The starting design was an antibody Fv directed at DbpA, an ATP-dependent RNA helicase from Pseudomonadota. All structures and binding outcomes here were predicted from modeled complexes, not measured.

Target sequence: MGSEPEWHTLGSLQSGNEAPLVPPMVTLQILGGRKEKIRPGDVLGALTGEAGFTREQVGKITVTDQSTYVAVARDIAADAVRKLSAGKVKGKVVKVRALRD

Starting design: VH: QVQLVESGGGVVRPGRSLRLSCAASGFTLSKYHMNWVRQAPGKGLEWVAYIRNKGDVKYYRDSVKGRFTISRDDSKNTLYLQMNSLRTEDTAVYYCAREGYSGGSDSSDYFGMNVWGLGTTVTVSS VL: DIVMTQSPLSLSVTPGEPASISCRSSQSLDFGGRLYLVDWYLQKPGHSPQLLIYLTSDRASGVPDRFSGSGSGTEYTLKISRVEAEDVGVYYCMQWLPLPYTFGQGTKLEIK

Predicted starting complex, target first:
């Protein structure tokens, strides 16, 4: 029950005129890009489908010729690396690492 | 072969409760995020609730928070919506919908509500 | 909440002619990169909705290629290159980020 809908803590404690801090993103590097025919949608699909992350936890995706970079929420970064490495992106096993902040 | 069938709708007075069921067949429910979407008579579509494939993350529209609970029983391949403290403005046809599956090799099946149920009607009136 | 505003609300089209439906969001839906999480749905008379387009421009499985989607930022468009009788119904755009997820008010397409 830990992630049940209590996204409002006892009321949105920071609802006034002060915005709450947004968790920082961590960039993941996927070793594979356009040469492997990876598209941004393949990466988002891998993360939000079988891996089970939410769309809100995934940020900017950049596909280069040889590598793909995806921002993810910091609190899921280790889990995302593990799940992407154990699974598939575009039906292919890929190497994934988190980039240092 | 892939199908979603809702049940549990009916006519109730304000303040009462209903539990909607959504039976899935032809696919494994536990692989998919699921949503409830409703449509009031003569009106457009309105998203109501979301549940992650693991069941551990749930989202609701503000007007139903605290009254409605989305849940899933993957052993029965069934999605639920418990609706408490019903109001006249909850009157609608309720659809369950399968959010895309991303475990495959083709992104065309990954996104959107790609399978919809037949709908079940909830009428809240005095 | 993001308001998705569709235009026009009603459209009457001669068979074989093109049609265009726009959807404007009250705030930019730039999710980063080029991923705009906008869907289009068709609800034919008497039926449940069906997915046409996801990720702004990708056709769902089985959707004819006369349907196309485009857009970015606050402006999204569904185009039908040649309207057929089976295209009659109400078209909805929908956004998936931020919460709560919201639909447009619908565009009714009819054959004249």
């Amino acid at each position: 029950m830990g992630s049940e809908p209590e996204w409002h803590t006892l009321g949105s404690l920071q609802s006034g005129n002060e915005a709450p801090l947004v968790p920082p993103m961590v960039t993941l590097q996927i070793l594979g890009g356009r040469k492997e025919k990876i598209r941004p949608g393949d990466v988002l699909g891998a993360l939000t489908g079988e891996a089970g992350f939410t769309r809100e936890q995934v940020g900017k995706i950049t596909v280069t010729d040889q590598s793909t970079y995806v921002a993810v929420a910091r609190d899921i970064a280790a889990d995302a690396v593990r799940k992407l490495s154990a699974g598939k992106v575009k039906g292919k096993v890929v190497k994934v690492r988190a980039l240092r902040d | 072969q892939v199908q979603l069938v809702e049940s549990g709708g009916g006519v109730v007075r304000p303040g009462r409760s209903l539990r909607l069921s959504c039976a899935a067949s032809g696919f494994t429910l536990s692989k998919y995020h699921m949503n409830w979407v409703r449509q009031a008579p003569g009106k457009g579509l309105e998203w109501v609730a979301y549940i992650r494939n693991k069941g551990d993350v749930k989202y609701y529209r503000d007007s139903v928070k605290g009254r409605f609970t989305i849940s899933r029983d993957d052993s029965k391949n069934t999605l639920y919506l418990q609706m408490n403290s019903l109001r006249t403005e909850d009157t609608a046809v309720y659809y369950c919908a399968r959010e895309g599956y991303s475990g495959g090799s083709d992104s065309s099946d990954y996104f959107g509500m790609n399978v919809w149920g037949l709908g079940t009607t909830v009428t809240v009136s005095s | 909440d993001i308001v998705m505003t569709q235009s026009p609300l009603s459209l009457s089209v001669t068979p074989g002619e093109p049609a265009s439906i726009s959807c404007r969001s009250s705030q930019s839906l730039d999710f980063g990169g080029r991923l705009y999480l906008v869907d289009w749905y068709l609800q034919k008379p008497g039926h449940s909705p069906q997915l046409l387009i996801y990720l702004t421009s990708d056709r769902a499985s089985g959707v004819p290629d006369r349907f196309s989607g485009s857009g970015s930022g606050t402006e999204y468009t569904l185009k039908i290159s040649r309207v057929e009788a089976e295209d009659v119904g109400v078209y909805y755009c929908m956004q998936w980020l931020p919460l709560p997820y919201t639909f447009g008010q619908g565009t009714k397409l009819e054959i004249k």

Binder residues are marked HC (heavy chain) or LC (light chain), and numbering runs sequentially along each chain shown.

The Fv sat across a target helix, with HC F111 against target G41, L44 and G45, and LC L35 against target P40 and L44. LC F31 bridged target L44, V58 and G59. Target R55 formed a salt bridge with HC E99 and lay against LC L37 and W96, while HC H33, R52 and N53 hydrogen-bonded to the target backbone at T48, G52 and G49, respectively. This design was the first template, meaning the best design so far, on which each round's mutations were made.

## Round 1: HC Y110Q and F111L

HC Y110Q and F111L were evaluated together, and this binder was predicted to bind more weakly than the template. In CDR-H3, HC Y110 had only grazed target G41 and D42, whereas HC F111 had covered the helix. Glycines leave a flat helical surface that suits an aromatic ring, so leucine may have fitted less well. However, the variant had no reliable pose, and neither mutation could be blamed alone.

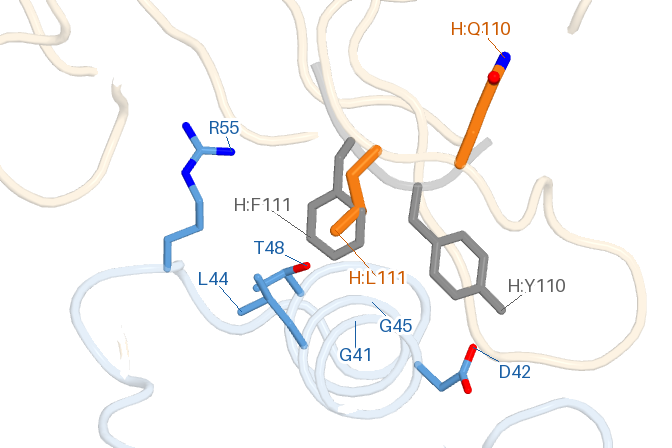
HC F111L and Y110Q near target G41, D42, L44 and G45, with old side chains in gray, new ones in orange and target residues in blue. Here and below, any dashes link polar atoms that lie close in one sampled model; the text goes by what most predictions agree on, which may be fewer bonds.

## Round 2: HC Y101R

HC Y101R likely disfavored complex formation in the model. This CDR-H3 tyrosine had lightly touched target E50, so an arginine might have offered a salt bridge. No dependable pose emerged, leaving the loss unexplained, but a nearby opposite charge was evidently not enough.

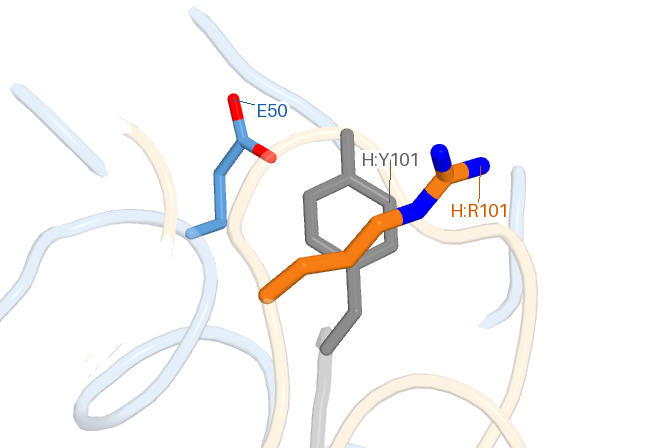
HC Y101R beside target E50.

## Round 3: LC G32A and L99Y

The predicted verdict on LC G32A with L99Y was strongly beneficial. In CDR-L1, LC G32 had just brushed target K60. The alanine nestled against target K60 and I61 and made a backbone-to-backbone hydrogen bond with I61. Alanine is less flexible than glycine and may have steadied the loop against this target strand.

In CDR-L3, LC L99 had rested on target E56, while the tyrosine only skimmed R55 and E56. The pose also shifted, and HC R52 gained a hydrogen bond to the target F53 backbone. This round could not divide the credit, and both mutations entered the template.

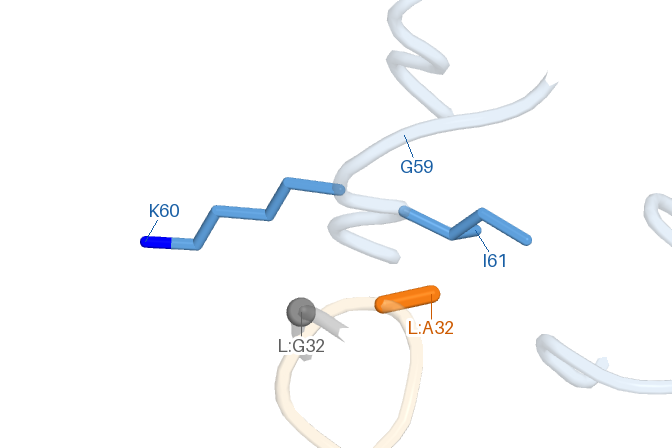
LC G32A alongside target G59, K60 and I61.

## Round 4: LC R34E

With LC R34E, predicted binding went up. The CDR-L1 arginine had made no lasting contact, and the glutamate only grazed target P40, so direct contacts explained little. One possibility was electrostatics, since an acidic residue should suit a surface bearing target R39 and K60 better than a basic one. The mutation was carried forward.

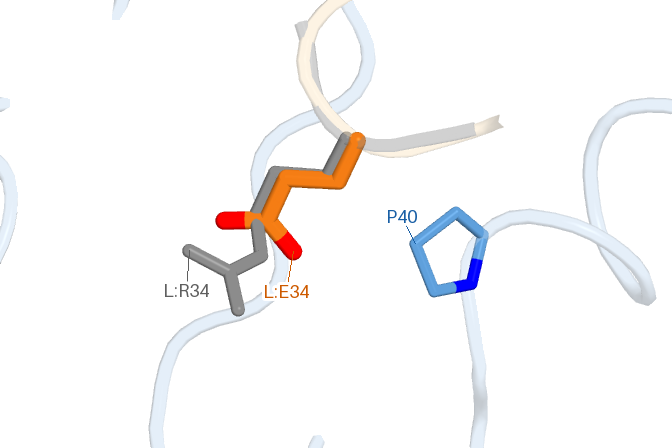
LC R34E near target P40.

## Round 5: LC A32G

The reversion LC A32G was evaluated, and this binder was expected to bind more weakly than the template. Glycine gave up the packing and backbone hydrogen bond with target I61, keeping only faint contact with K60 and I61. LC F31 gained contact with target G59, apparently without compensating. This isolated the alanine and suggested that it had supplied at least part of the gain in round 3. The template kept LC A32.

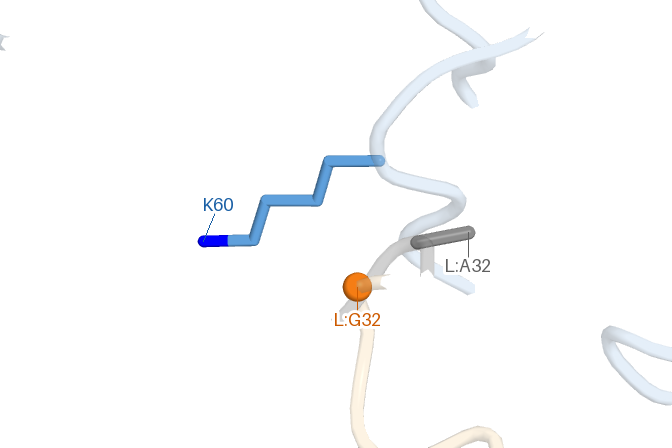
LC A32G near target K60, with the old binder laid onto the new pose.

## Round 6: HC S105R and LC Y101K

HC S105R with LC Y101K likely left modeled complex formation about unchanged. HC S105 had made backbone-to-backbone hydrogen bonds with target K90 and G91. Arginine kept the first and leaned on G91, and such main-chain contacts plausibly depended little on the side chain. In CDR-L3, the lysine lost only the tyrosine's marginal contact with target R55. Neither mutation was kept.

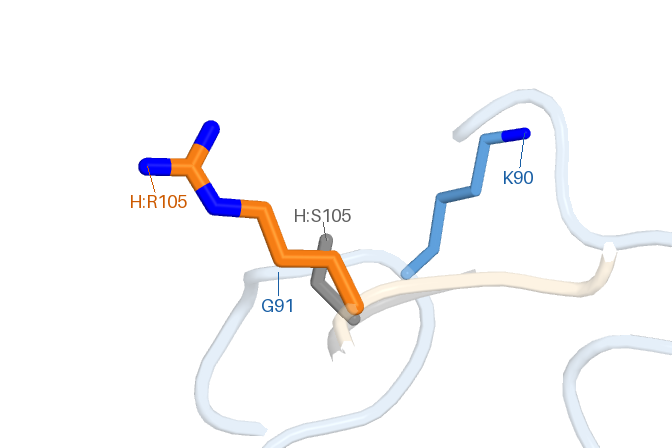
HC S105R beside target K90 and G91.

## Round 7: LC L35H

For LC L35H, the computed verdict was severely detrimental. The leucine had fitted against target P40 and L44, and the histidine variant found no reliable pose. A flat, polar imidazole was probably a poor substitute for a branched hydrocarbon on this nonpolar patch.

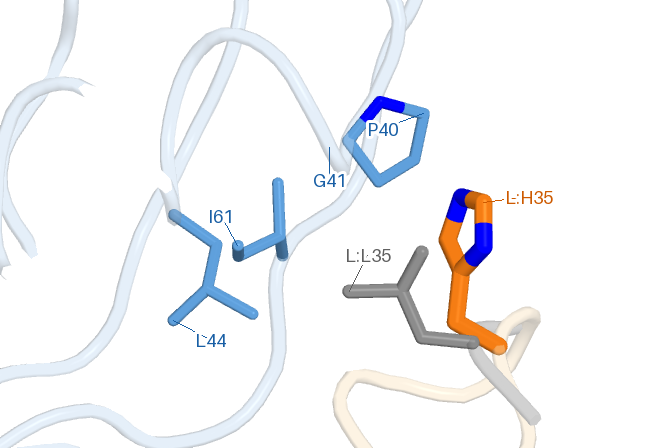
LC L35H with target P40, G41, L44 and I61.

## Round 8: HC S107H and LC W96Y

With HC S107H and LC W96Y, predicted binding went down. In CDR-H3, histidine preserved serine's hydrogen bonds to target R39 and D42 and extended its packing from G41 to both of them. In CDR-L3, tyrosine kept a backbone hydrogen bond to target R55 but lost tryptophan's packing against it. A broad indole suits an arginine side chain, and its loss may have outweighed the added contacts, although the mutations were not separated.

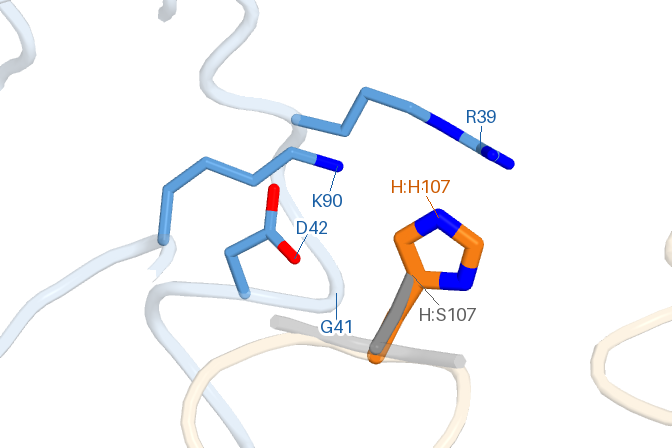
HC S107H among target R39, G41, D42 and K90.

## Round 9: LC F31V

Evaluation of LC F31V gave a binder predicted to bind far more weakly than the template. The phenylalanine had lain against target L44 and R55, whereas valine held no stable contact. The neighboring backbone bond between LC A32 and target I61 disappeared too. Valine was probably too short to anchor this part of CDR-L1.

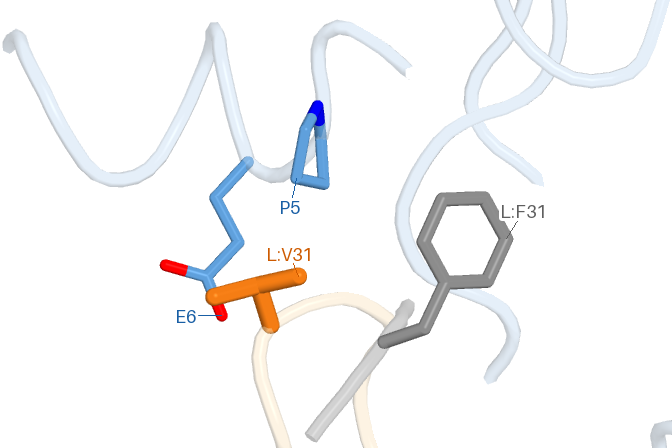
LC F31V with target P5 and E6, the old binder laid onto the new pose.

## Round 10: HC K54S and LC F31L

HC K54S with LC F31L was predicted to strongly disfavor complex formation. In CDR-H2, serine lost only the lysine's glancing contact with target G52. LC L31 still reached target L44 but not R55, and the bond from LC A32 to target I61 broke, although HC H33 gained one to the target T48 backbone. The missing ring seemed the likelier cause, but this pair could not establish that.

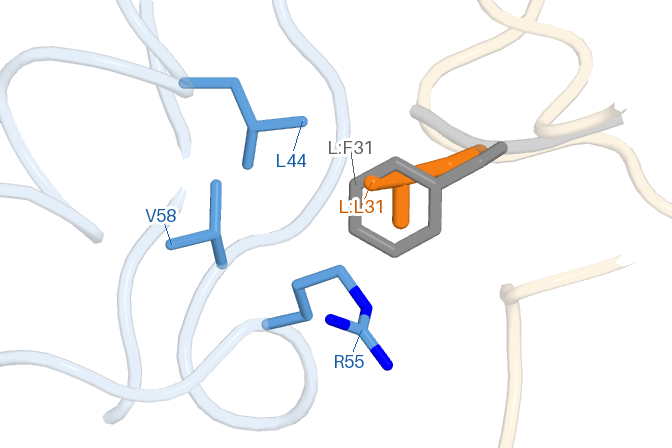
LC F31L near target L44, R55 and V58.

## Round 11: HC S105H

The modeled verdict on HC S105H was inconsequential. Histidine retained both backbone bonds to target K90 and G91 and added packing on G91. The main chain again appeared to do the work, and the template kept its serine.

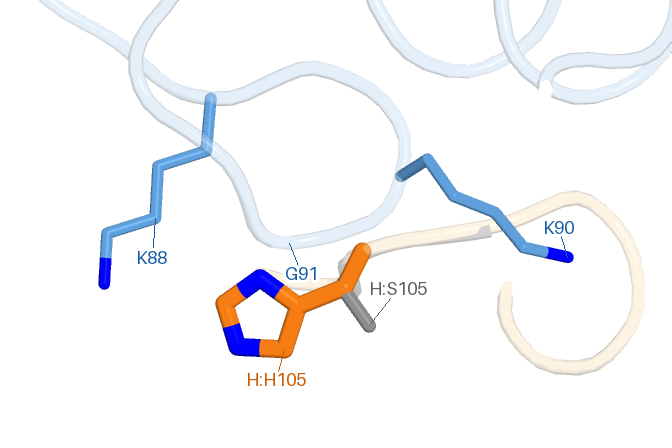
HC S105H beside target K88, K90 and G91.

## Round 12: HC F111D and LC L35Q

With HC F111D and LC L35Q, computed binding fell sharply. The original side chains had together covered target P40, G41, L44 and G45, and the variant had no trustworthy pose. Burying a carboxylate or an amide costs favorable interactions with water, which this largely nonpolar surface probably could not repay. Each mutation's share remained unknown.

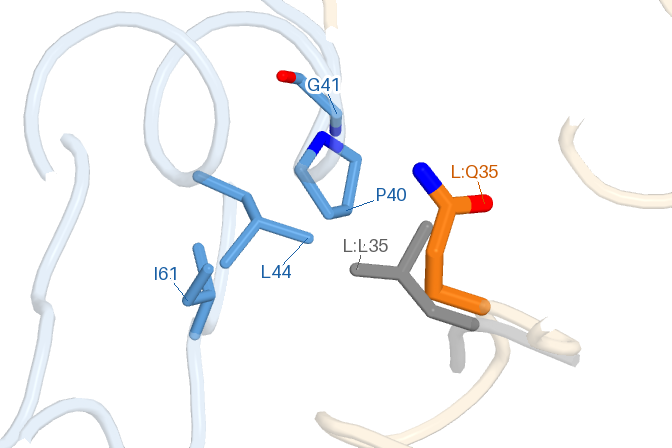
LC L35Q with target P40, G41, L44 and I61.

## Round 13: LC F31L

LC F31L was evaluated alone, and this binder was predicted to bind far more weakly than the template. Leucine again held target L44 and lost R55. The pose shifted, and LC Y99 gained packing and a hydrogen bond with target R55 without rescuing the design. This mutation was therefore enough to produce a loss like that in round 10, suggesting that the site needed the ring's reach and flat face as well as hydrophobicity.

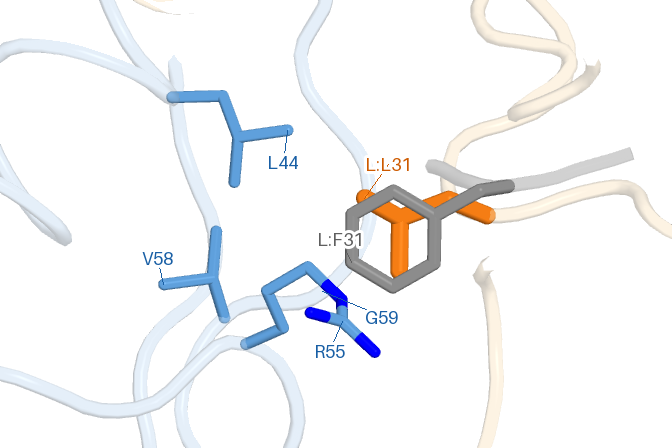
LC F31L near target L44, R55, V58 and G59.

## Round 14: HC S105Q and LC A32Y

HC S105Q with LC A32Y likely had little effect on predicted complex formation. The glutamine preserved the backbone bonds to target K90 and G91. The tyrosine kept the backbone bond to target I61, spread over L44, V58 and G59, and hydrogen-bonded to the R55 backbone.

Other contacts appeared, including one from HC Y59 to target E56, but LC F31 lost its packing on target L44 and R55, and LC W96 lost its bond to R55. The new ring seemed to take over the phenylalanine's job without adding to it. The template stayed unchanged.

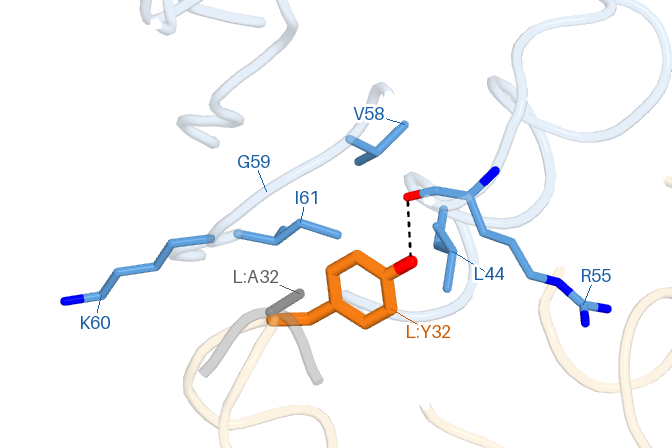
LC A32Y among target L44, R55, V58, G59 and I61.

## Round 15: HC N53I and F111Y

For HC N53I with F111Y, the predicted verdict was beneficial. In CDR-H2, the asparagine had no persistent contact in this template, whereas isoleucine rested on target G49 and E50. The phenylalanine had covered target G41, L44 and G45. Tyrosine stayed against G41 and hydrogen-bonded to the backbone of G41 and G45, its hydroxyl plausibly suiting a helix left exposed by glycines.

The pose shifted, HC Y101 replaced HC Y110 against target G45, and HC G103 and G104 gained backbone bonds to target K90 and G91. Either mutation or both could have driven the gain, and both joined the template.

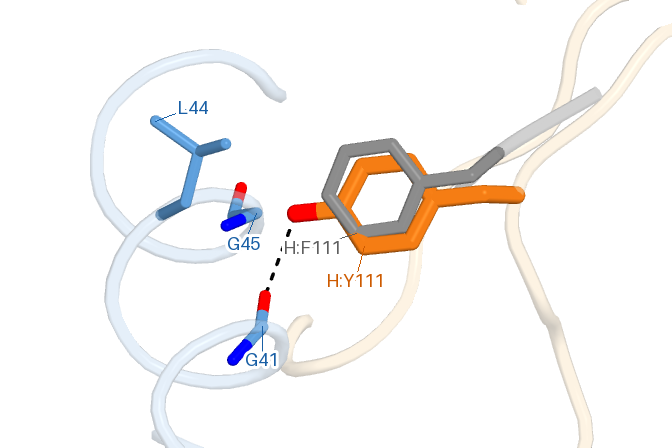
HC F111Y against target G41, L44 and G45.

## Round 16: HC G104P and LC L97W

With HC G104P and LC L97W, expected binding dropped steeply. Proline kept the backbone bond to target G91 and added packing on E50 and K88. Tryptophan traded leucine's backbone bond to target R55 for packing on R55 and E56.

HC E99 gained a salt bridge to target R55, but CDR-H3 lost hydrogen bonds from HC Y101 and S105 to target E50 and from HC G103 to target K90. Rigid proline may have distorted the loop, though the bulky tryptophan could also have contributed.

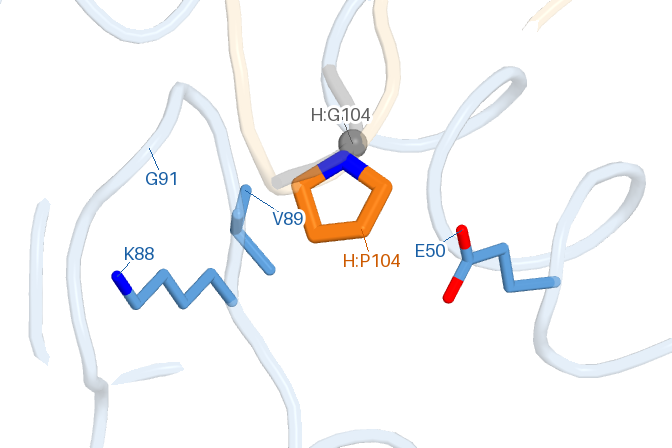
HC G104P near target E50, K88, V89 and G91.

## Round 17: LC F31R

LC F31R was evaluated, and its predicted binding was far weaker than the template's. The ring had contacted target L44, R55 and V58, while arginine merely skimmed G59 and K60. The backbone bonds to target K90 and G91 were also lost, and new contacts, such as LC W96 on target L44, did not compensate. A positive charge probably suited neither the nonpolar patch nor its basic neighbors.

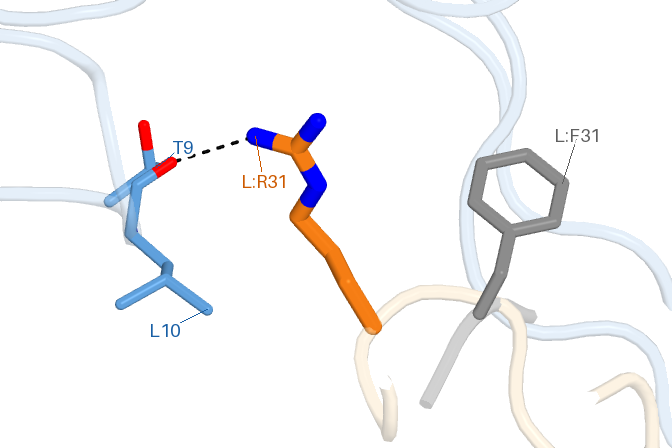
LC F31R with target T9 and L10, the old binder laid onto the new pose.

## What the predictions favored

The best design came from round 15. It carried LC G32A, R34E and L99Y with HC N53I and F111Y, and it was predicted to bind far better than the start, with a confidently modeled interface.

Final design: VH: QVQLVESGGGVVRPGRSLRLSCAASGFTLSKYHMNWVRQAPGKGLEWVAYIRIKGDVKYYRDSVKGRFTISRDDSKNTLYLQMNSLRTEDTAVYYCAREGYSGGSDSSDYYGMNVWGLGTTVTVSS VL: DIVMTQSPLSLSVTPGEPASISCRSSQSLDFAGELYLVDWYLQKPGHSPQLLIYLTSDRASGVPDRFSGSGSGTEYTLKISRVEAEDVGVYYCMQWLPYPYTFGQGTKLEIK

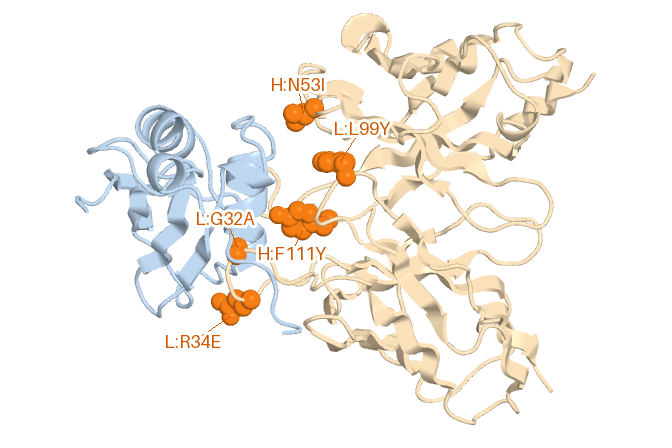
The final complex, with the target in pale blue, the binder in pale orange and side chains that differ from the start as orange spheres.

Around target P40, L44 and V58, the predictions favored nonpolar cover from a phenylalanine at LC 31 and a leucine at LC 35. LC 32 needed to hold its backbone against target I61, as alanine and tyrosine did and glycine did not. Glutamate was preferred to arginine at LC 34.

On the glycine-rich target helix, they favored an aromatic ring at HC 111, best as tyrosine paired with isoleucine at HC 53, although neither position was changed alone. HC 101 preferred tyrosine to arginine. HC G103 and G104 met target K90 and G91 through the backbone, while HC 105 tolerated several side chains. LC W96, L97 and Y99 held target R55.

The clearest changes to avoid were smaller aliphatic or positively charged residues at LC 31 and polar ones at LC 35. Paired mutations also cast doubt on leucine or aspartate at HC 111, proline at HC 104, and replacing LC W96 or L97. Overall, the predictions favored well-fitted nonpolar side chains on the helix, flanked by hydrogen bonds to the target's exposed backbone.